Designing a minibinder against a DUF357 domain-containing protein

A tryptophan sits on the helical face of this target, a DUF357 domain-containing protein, with both hydrophobic and charged side chains around it. What follows compares variants of an 88-residue minibinder against that face. All structures and binding outcomes here come from a structure prediction model, and nothing has been measured experimentally.

Target sequence: MRNGSDLKREAEKEIERMEGVFGSIEGEEGEVLRLARSYFEDSKYFFEKEDYLKSFEAAVISWAYVDALLHFGKARIPKELLKYFTVER

Starting binder: HRMMRKFLKKLKSVAKTLRKHKPLSKKAKRLFDQLREAAENGDVERVRDLMQELIKVLKEDGAHGPADAIEALYKVFEAAVAKEKAMQ

Folding the sequences together gives this model.
């Protein structure tokens, strides 16, 4: 189904983005970082179950938690990945 | 203000995807459309009000997944507003 394929692609893009983020993120482990990782794992779990909407939603929540960590200076990521987030350099 | 513009860009993208792919009530669909328009116009106070109303309506509809996603974005929105205020 074409709409299902489009949603799969959107979830895939978010997961790929977040995979790069979690492969390079530096910061003290705390509750927010643990939650961000947990939502990312949920996103991958739902993707494997072909629930692409739940996958996308979880990835967005993970993104939001990472963005917050960056704003508060609790985490850092490589400059090339900052383009996906709202923080200023 | 670059932070708010980057947030509004992300918000538009997420709203477009959720609007397109999730079964939604007529009221929720209207709120998503209004939210995208407010984000496009840079109308920060309207974006705040619409996000809050959209979260409420999505929860009333039982659409808790999309509500949680918008709620997470709302937290990012408030952080951006607070930081921009501090730089004034």
């Amino acid at each position: 189904m074409r709409n299902g394929s489009d949603l799969k692609r959107e979830a895939e893009k978010e997961i790929e983005r977040m995979e790069g983020v979690f492969g390079s993120i530096e910061g003290e482990e705390g509750e927010v970082l643990r939650l961000a990782r947990s939502y990312f794992e949920d996103s991958k779990y739902f993707f494997e179950k072909e629930d692409y909407l739940k996958s996308f939603e979880a990835a967005v929540i993970s993104w939001a938690y990472v963005d917050a960590l960056l704003h508060f200076g609790k985490a850092r990521i490589p400059k090339e990945l900052l383009k996906y987030f709202t923080v200023e350099r | 203000h670059r932070m708010m513009r980057k947030f509004l860009k992300k918000l538009k993208s997420v709203a477009k995807t959720l609007r397109k792919h999730k079964p939604l009530s007529k009221k929720a669909k209207r709120l998503f459309d209004q939210l995208r328009e407010a984000a496009e116009n840079g109308d920060v106070e309207r974006v705040r009000d619409l996000m809050q109303e959209l979260i409420k309506v999505l929860k009333e509809d039982g659409a808790h997944g999309p509500a949680d996603a918008i709620e997470a974005l709302y937290k990012v929105f408030e952080a951006a507003v607070a930081k921009e205020k501090a730089m004034q």

The tryptophan is target W63, and binder K10, L73 and V76 all lean on it. The binder's helix 1 also reaches target F56 and the loop around T86, while its helix 4 lies along target E57, V60, I61 and A64. Each design is made from the current lead and compared with it, beginning with this starting sequence.

K10H with A69L comes out far behind in the prediction. On helix 1, histidine keeps the contact with target W63 but gives up lysine's salt bridge to E14. On helix 4, leucine presses on target E57, V60 and I61, which alanine only grazes, and binder L73 loses target V60. The missing charge pair, crowding or both could be responsible.

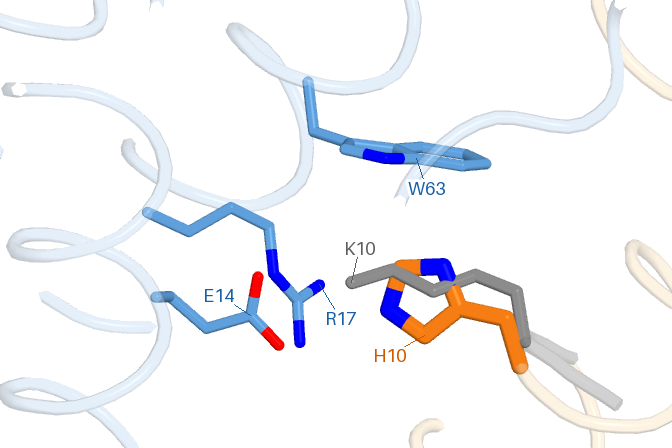
K10H beside target E14, R17 and W63, with the old side chain in gray, the new one in orange and target residues in blue. The close-ups each come from a single predicted structure, whose polar contacts are dashed; only those that persist from model to model count as bonds in the text.

A69V increases predicted affinity and becomes the current lead. Valine turns alanine's marginal contacts with target E57, V60 and I61 into real packing, probably by filling a small gap. Elsewhere, binder K83 gains a hydrogen bond to the backbone of target H71, and binder P66 comes off target E57.

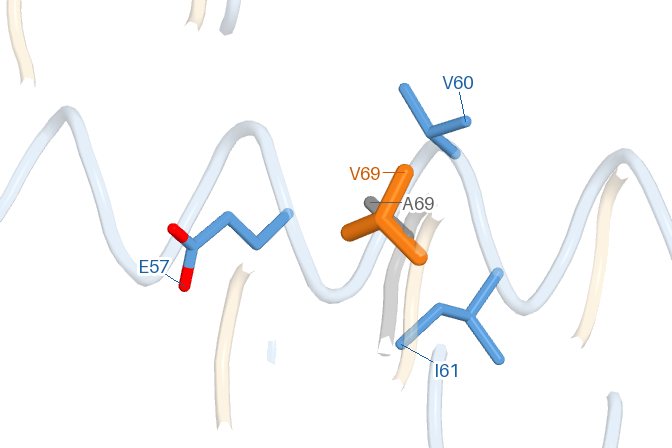
A69V with target E57, V60 and I61.

R2N leaves predicted affinity about the same and is not kept. Arginine, at the start of helix 1, rests against target E88, whereas asparagine hardly reaches it, so that contact seems to contribute little.

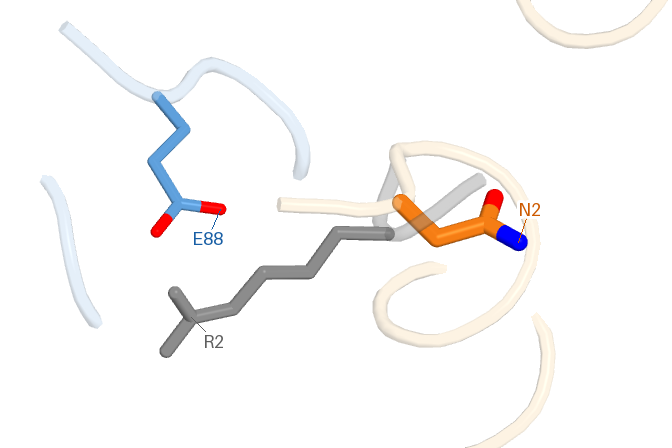
R2N with target E88.

T17F underperforms in silico by a wide margin. This helix 1 threonine touches target F56, and the ring adds target L7, E10 and L53. Binder K22 also gains a salt bridge to target E57, but binder L18 loses target F56. The ring may be too bulky to fit without disturbing its neighbors.

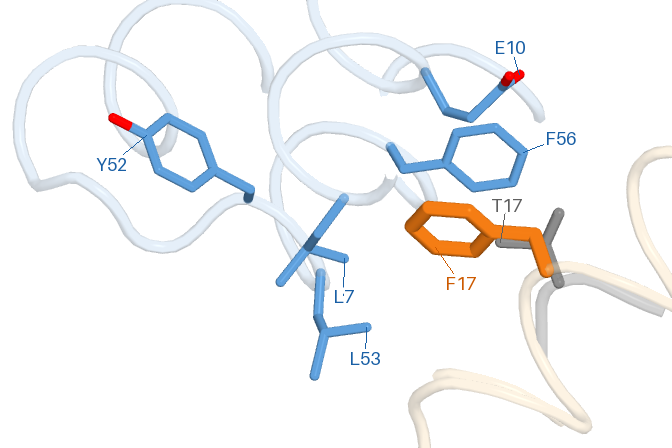
T17F among target L7, E10, Y52, L53 and F56.

With V69Y, predicted affinity decreases sharply. Valine fits against target E57, V60 and I61, but the tyrosine variant cannot be placed reliably on the target, so there are no new contacts to interpret. The likely cause is too little room for a large ring.

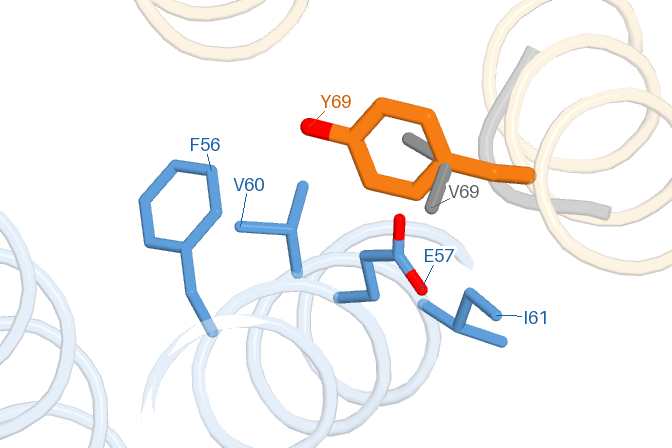
V69Y with target F56, E57, V60 and I61.

L73M with K83M, both on helix 4, comes out level in the prediction, and the lead stands. M73 touches target V60 as well as the W63 that leucine already contacts. M83 lies against target H71 instead of hydrogen bonding to its backbone. The mutations may each be neutral, or they may cancel.

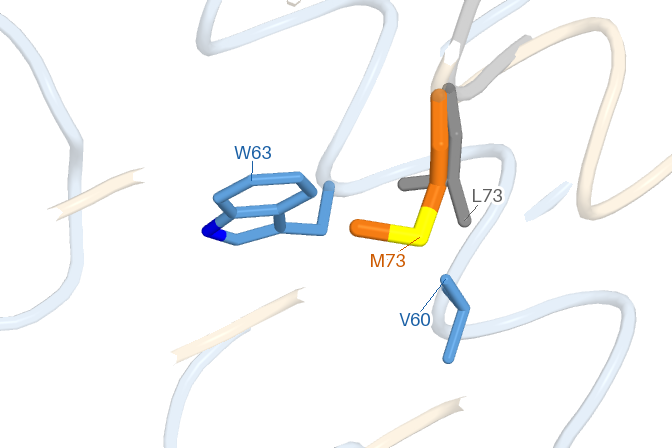
L73M with target V60 and W63.

V14A decreases predicted affinity. Valine on helix 1 covers target F56 and V60, while alanine only brushes F56. The shorter side chain presumably leaves this hydrophobic patch poorly filled.

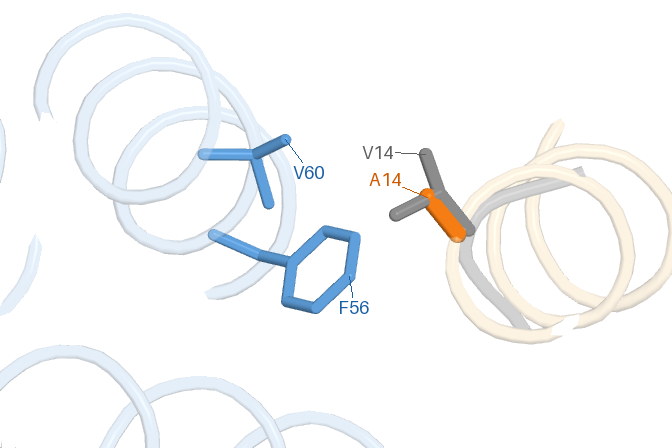
V14A with target F56 and V60.

A79I outperforms the current lead in silico and is carried forward with A69V. Alanine, late in helix 4, reaches only target H71. Isoleucine spans target A68, H71 and F72, and binder K83 gains a further hydrogen bond to that histidine. Burying more nonpolar surface is a plausible part of the benefit.

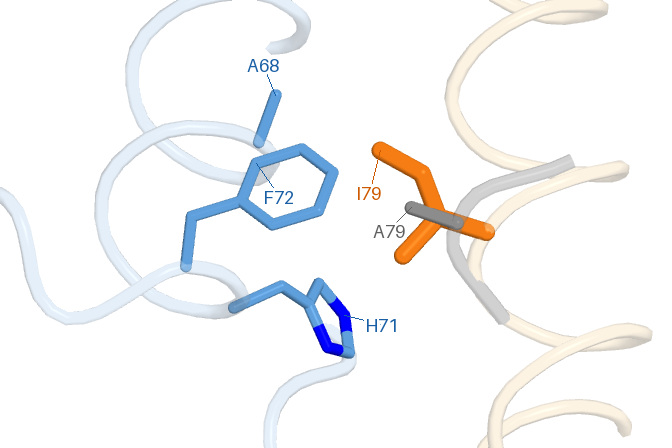
A79I with target A68, H71 and F72.

L18F makes no real difference to predicted affinity, so leucine stays. The ring extends this helix 1 position from target F56 onto L53 and E57, but a hydrophobic contact with F56 may be all that is needed.

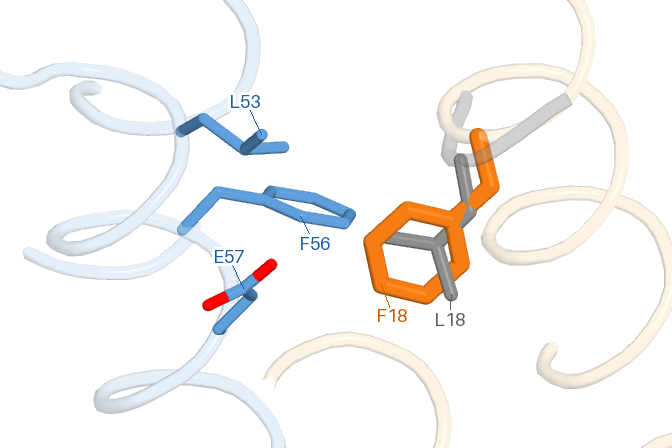
L18F with target L53, F56 and E57.

P66K with I79M roughly ties in silico, and neither is adopted. In the current lead, P66 on helix 4 touches target E57. Lysine instead lies against target L53 and makes a backbone hydrogen bond to E57. M79 keeps target A68 and F72 but drops H71, while binder K22 loses target L53 and binder V76 loses target D67. Gains and losses may offset each other.

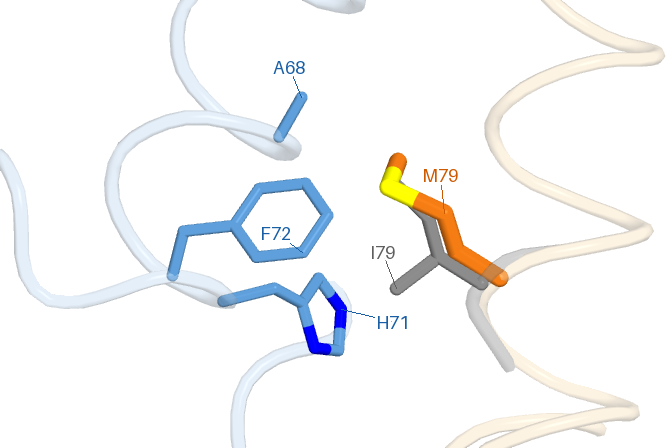
I79M with target A68, H71 and F72.

I79L comes out behind in the prediction. Leucine holds target A68 and F72 but misses H71, and binder K83 loses a hydrogen bond to that histidine. Isoleucine's branching may suit this spot better. Methionine also misses H71 with no net cost, albeit alongside P66K, so that packing contact alone may not explain the decrease.

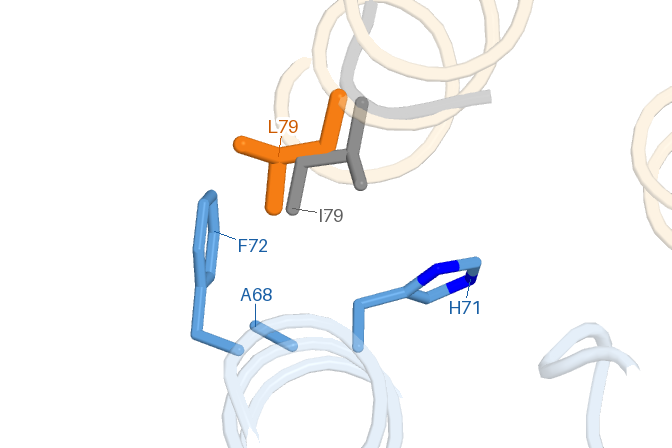
I79L with target A68, H71 and F72.

R2K leaves predicted affinity essentially unchanged and is set aside. Either side chain rests on target E88, and an added hydrogen bond from binder K6 to the backbone of target V87 brings no evident benefit.

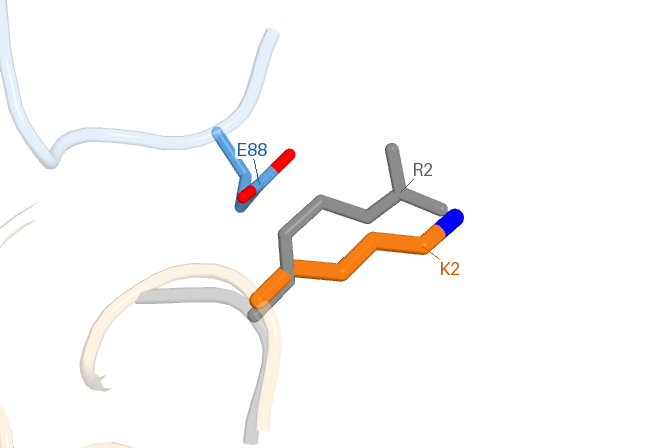
R2K with target E88.

T17I performs on a par with the current lead in silico, so threonine remains. Both residues contact target E10 and F56. Both are also compact and beta-branched, which suggests that size and shape matter more here than the hydroxyl.

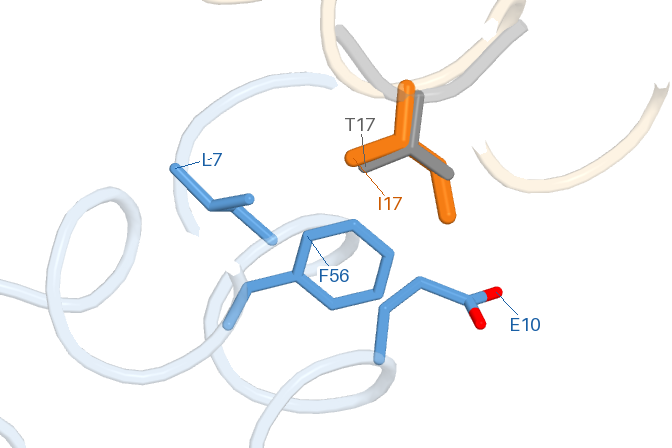
T17I with target L7, E10 and F56.

For K10M, predicted affinity decreases. Methionine keeps target W63, adds V60 and removes a positive charge from beside target R17, but it cannot form the salt bridge with E14. Meanwhile, binder H21 replaces binder K22 against target L53. The histidine design also lacks this bridge, which suggests that the charge pair is worth more than the extra packing.

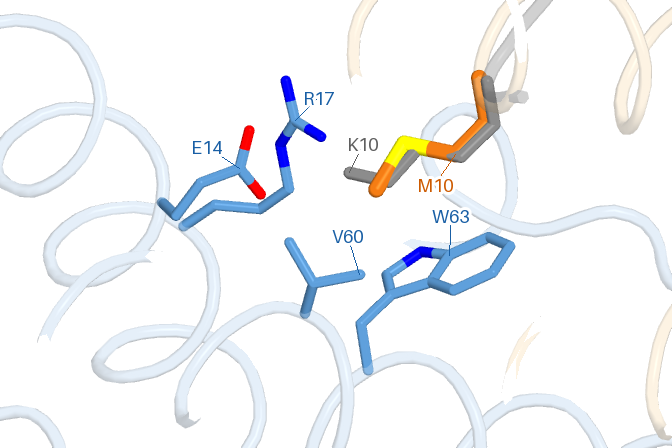
K10M with target E14, R17, V60 and W63.

H21N comes out about even in the prediction and is not retained. Histidine, at the end of helix 1, sits against target L7, whereas asparagine merely skims target L53. This peripheral contact appears dispensable.

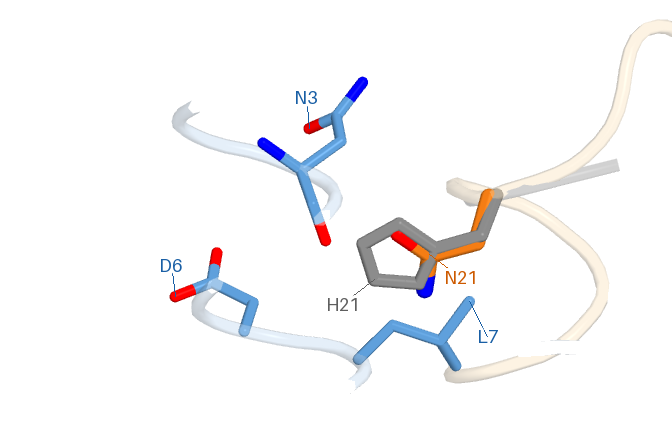
H21N with target N3, D6 and L7.

L18K falls far behind in the prediction. Lysine still touches target F56, as leucine does, and even adds a salt bridge to E57, so the contacts alone do not explain the drop. One possibility is that stripping water from a charge beside this hydrophobic patch costs more than the bridge returns.

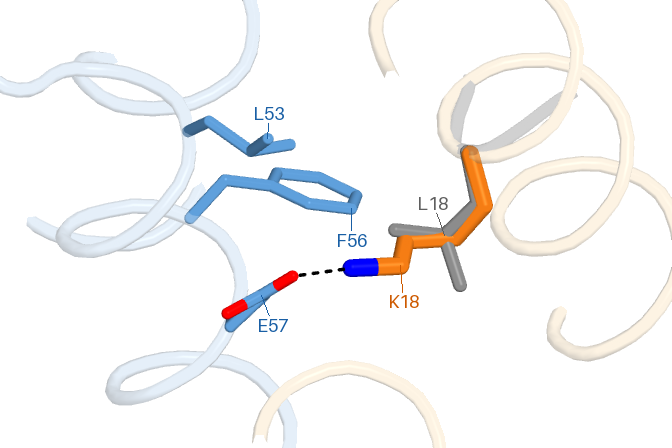
L18K with target L53, F56 and E57.

With D68R, predicted affinity holds steady and the lead is unchanged. Aspartate on helix 4 scarcely meets target I61, while arginine lies across target Y39 and I61. Binder H21 also gains a hydrogen bond to the backbone of target N3. These additions seem to bring no net advantage.

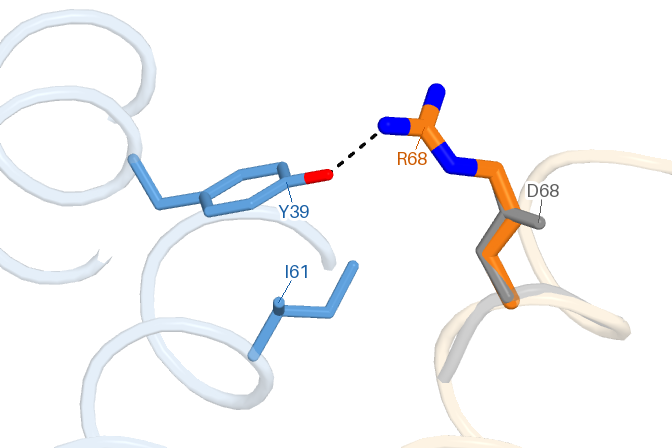
D68R with target Y39 and I61.

K22A with A80V comes out ahead in the prediction, and both are kept. In the loop after helix 1, alanine touches target L53 just as lysine does. On helix 4, A80 has no consistent target contact, and valine only grazes target H71 and T86. Binder K6 gains a hydrogen bond to the backbone of target V87, and binder M3 loses target H71. These small shifts do not clearly explain the gain, and neither mutation can be credited alone.

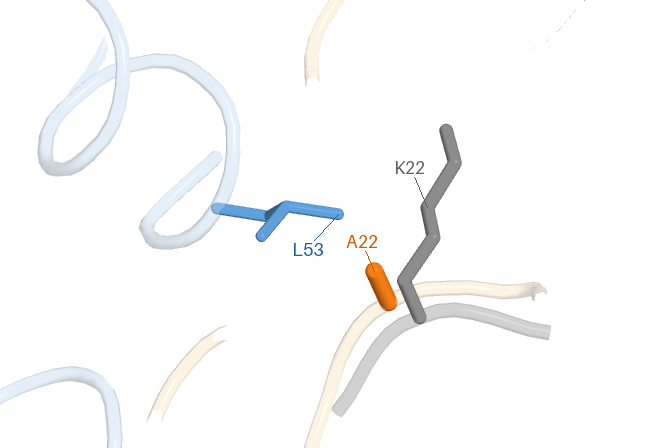
K22A with target L53.

The best design overall carries K22A, A69V, A79I and A80V. It far outperforms the start in silico, and its interface is modelled with confidence.

Final binder: HRMMRKFLKKLKSVAKTLRKHAPLSKKAKRLFDQLREAAENGDVERVRDLMQELIKVLKEDGAHGPADVIEALYKVFEIVVAKEKAMQ

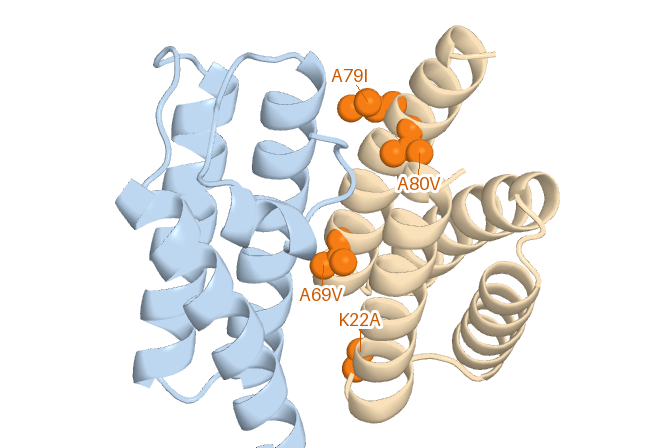
The whole final complex, with the target in pale blue, the binder in pale orange and the side chains changed by K22A, A69V, A79I and A80V as orange spheres.

For this target, the predictions favor hydrophobic side chains of carefully matched size. On binder helix 4, that means valine at 69 against target E57, V60 and I61, and isoleucine at 79 across target A68, H71 and F72. Binder L73 covers target V60 and W63 between them, and binder K83 hydrogen bonds to target H71. On helix 1, the predictions favor lysine at 10 to pair with target E14 while lying on W63. Around target F56, they favor valine at 14, compact threonine or isoleucine at 17, and hydrophobic leucine or phenylalanine at 18. Binder A22 and V80 are favored as a pair, while positions 2, 21 and 68 tolerate the substitutions tried without gaining from them.

The predictions argue against large rings at binder positions 17 and 69, shrinking 14 to alanine, lysine at 18, leucine at 79 and removing the charge at 10. Leucine at 69 is suspect too, though it is only tested alongside K10H. Extra contacts alone are a poor guide to predicted affinity here, so check what a new side chain displaces and whether its chemistry suits the surface it covers.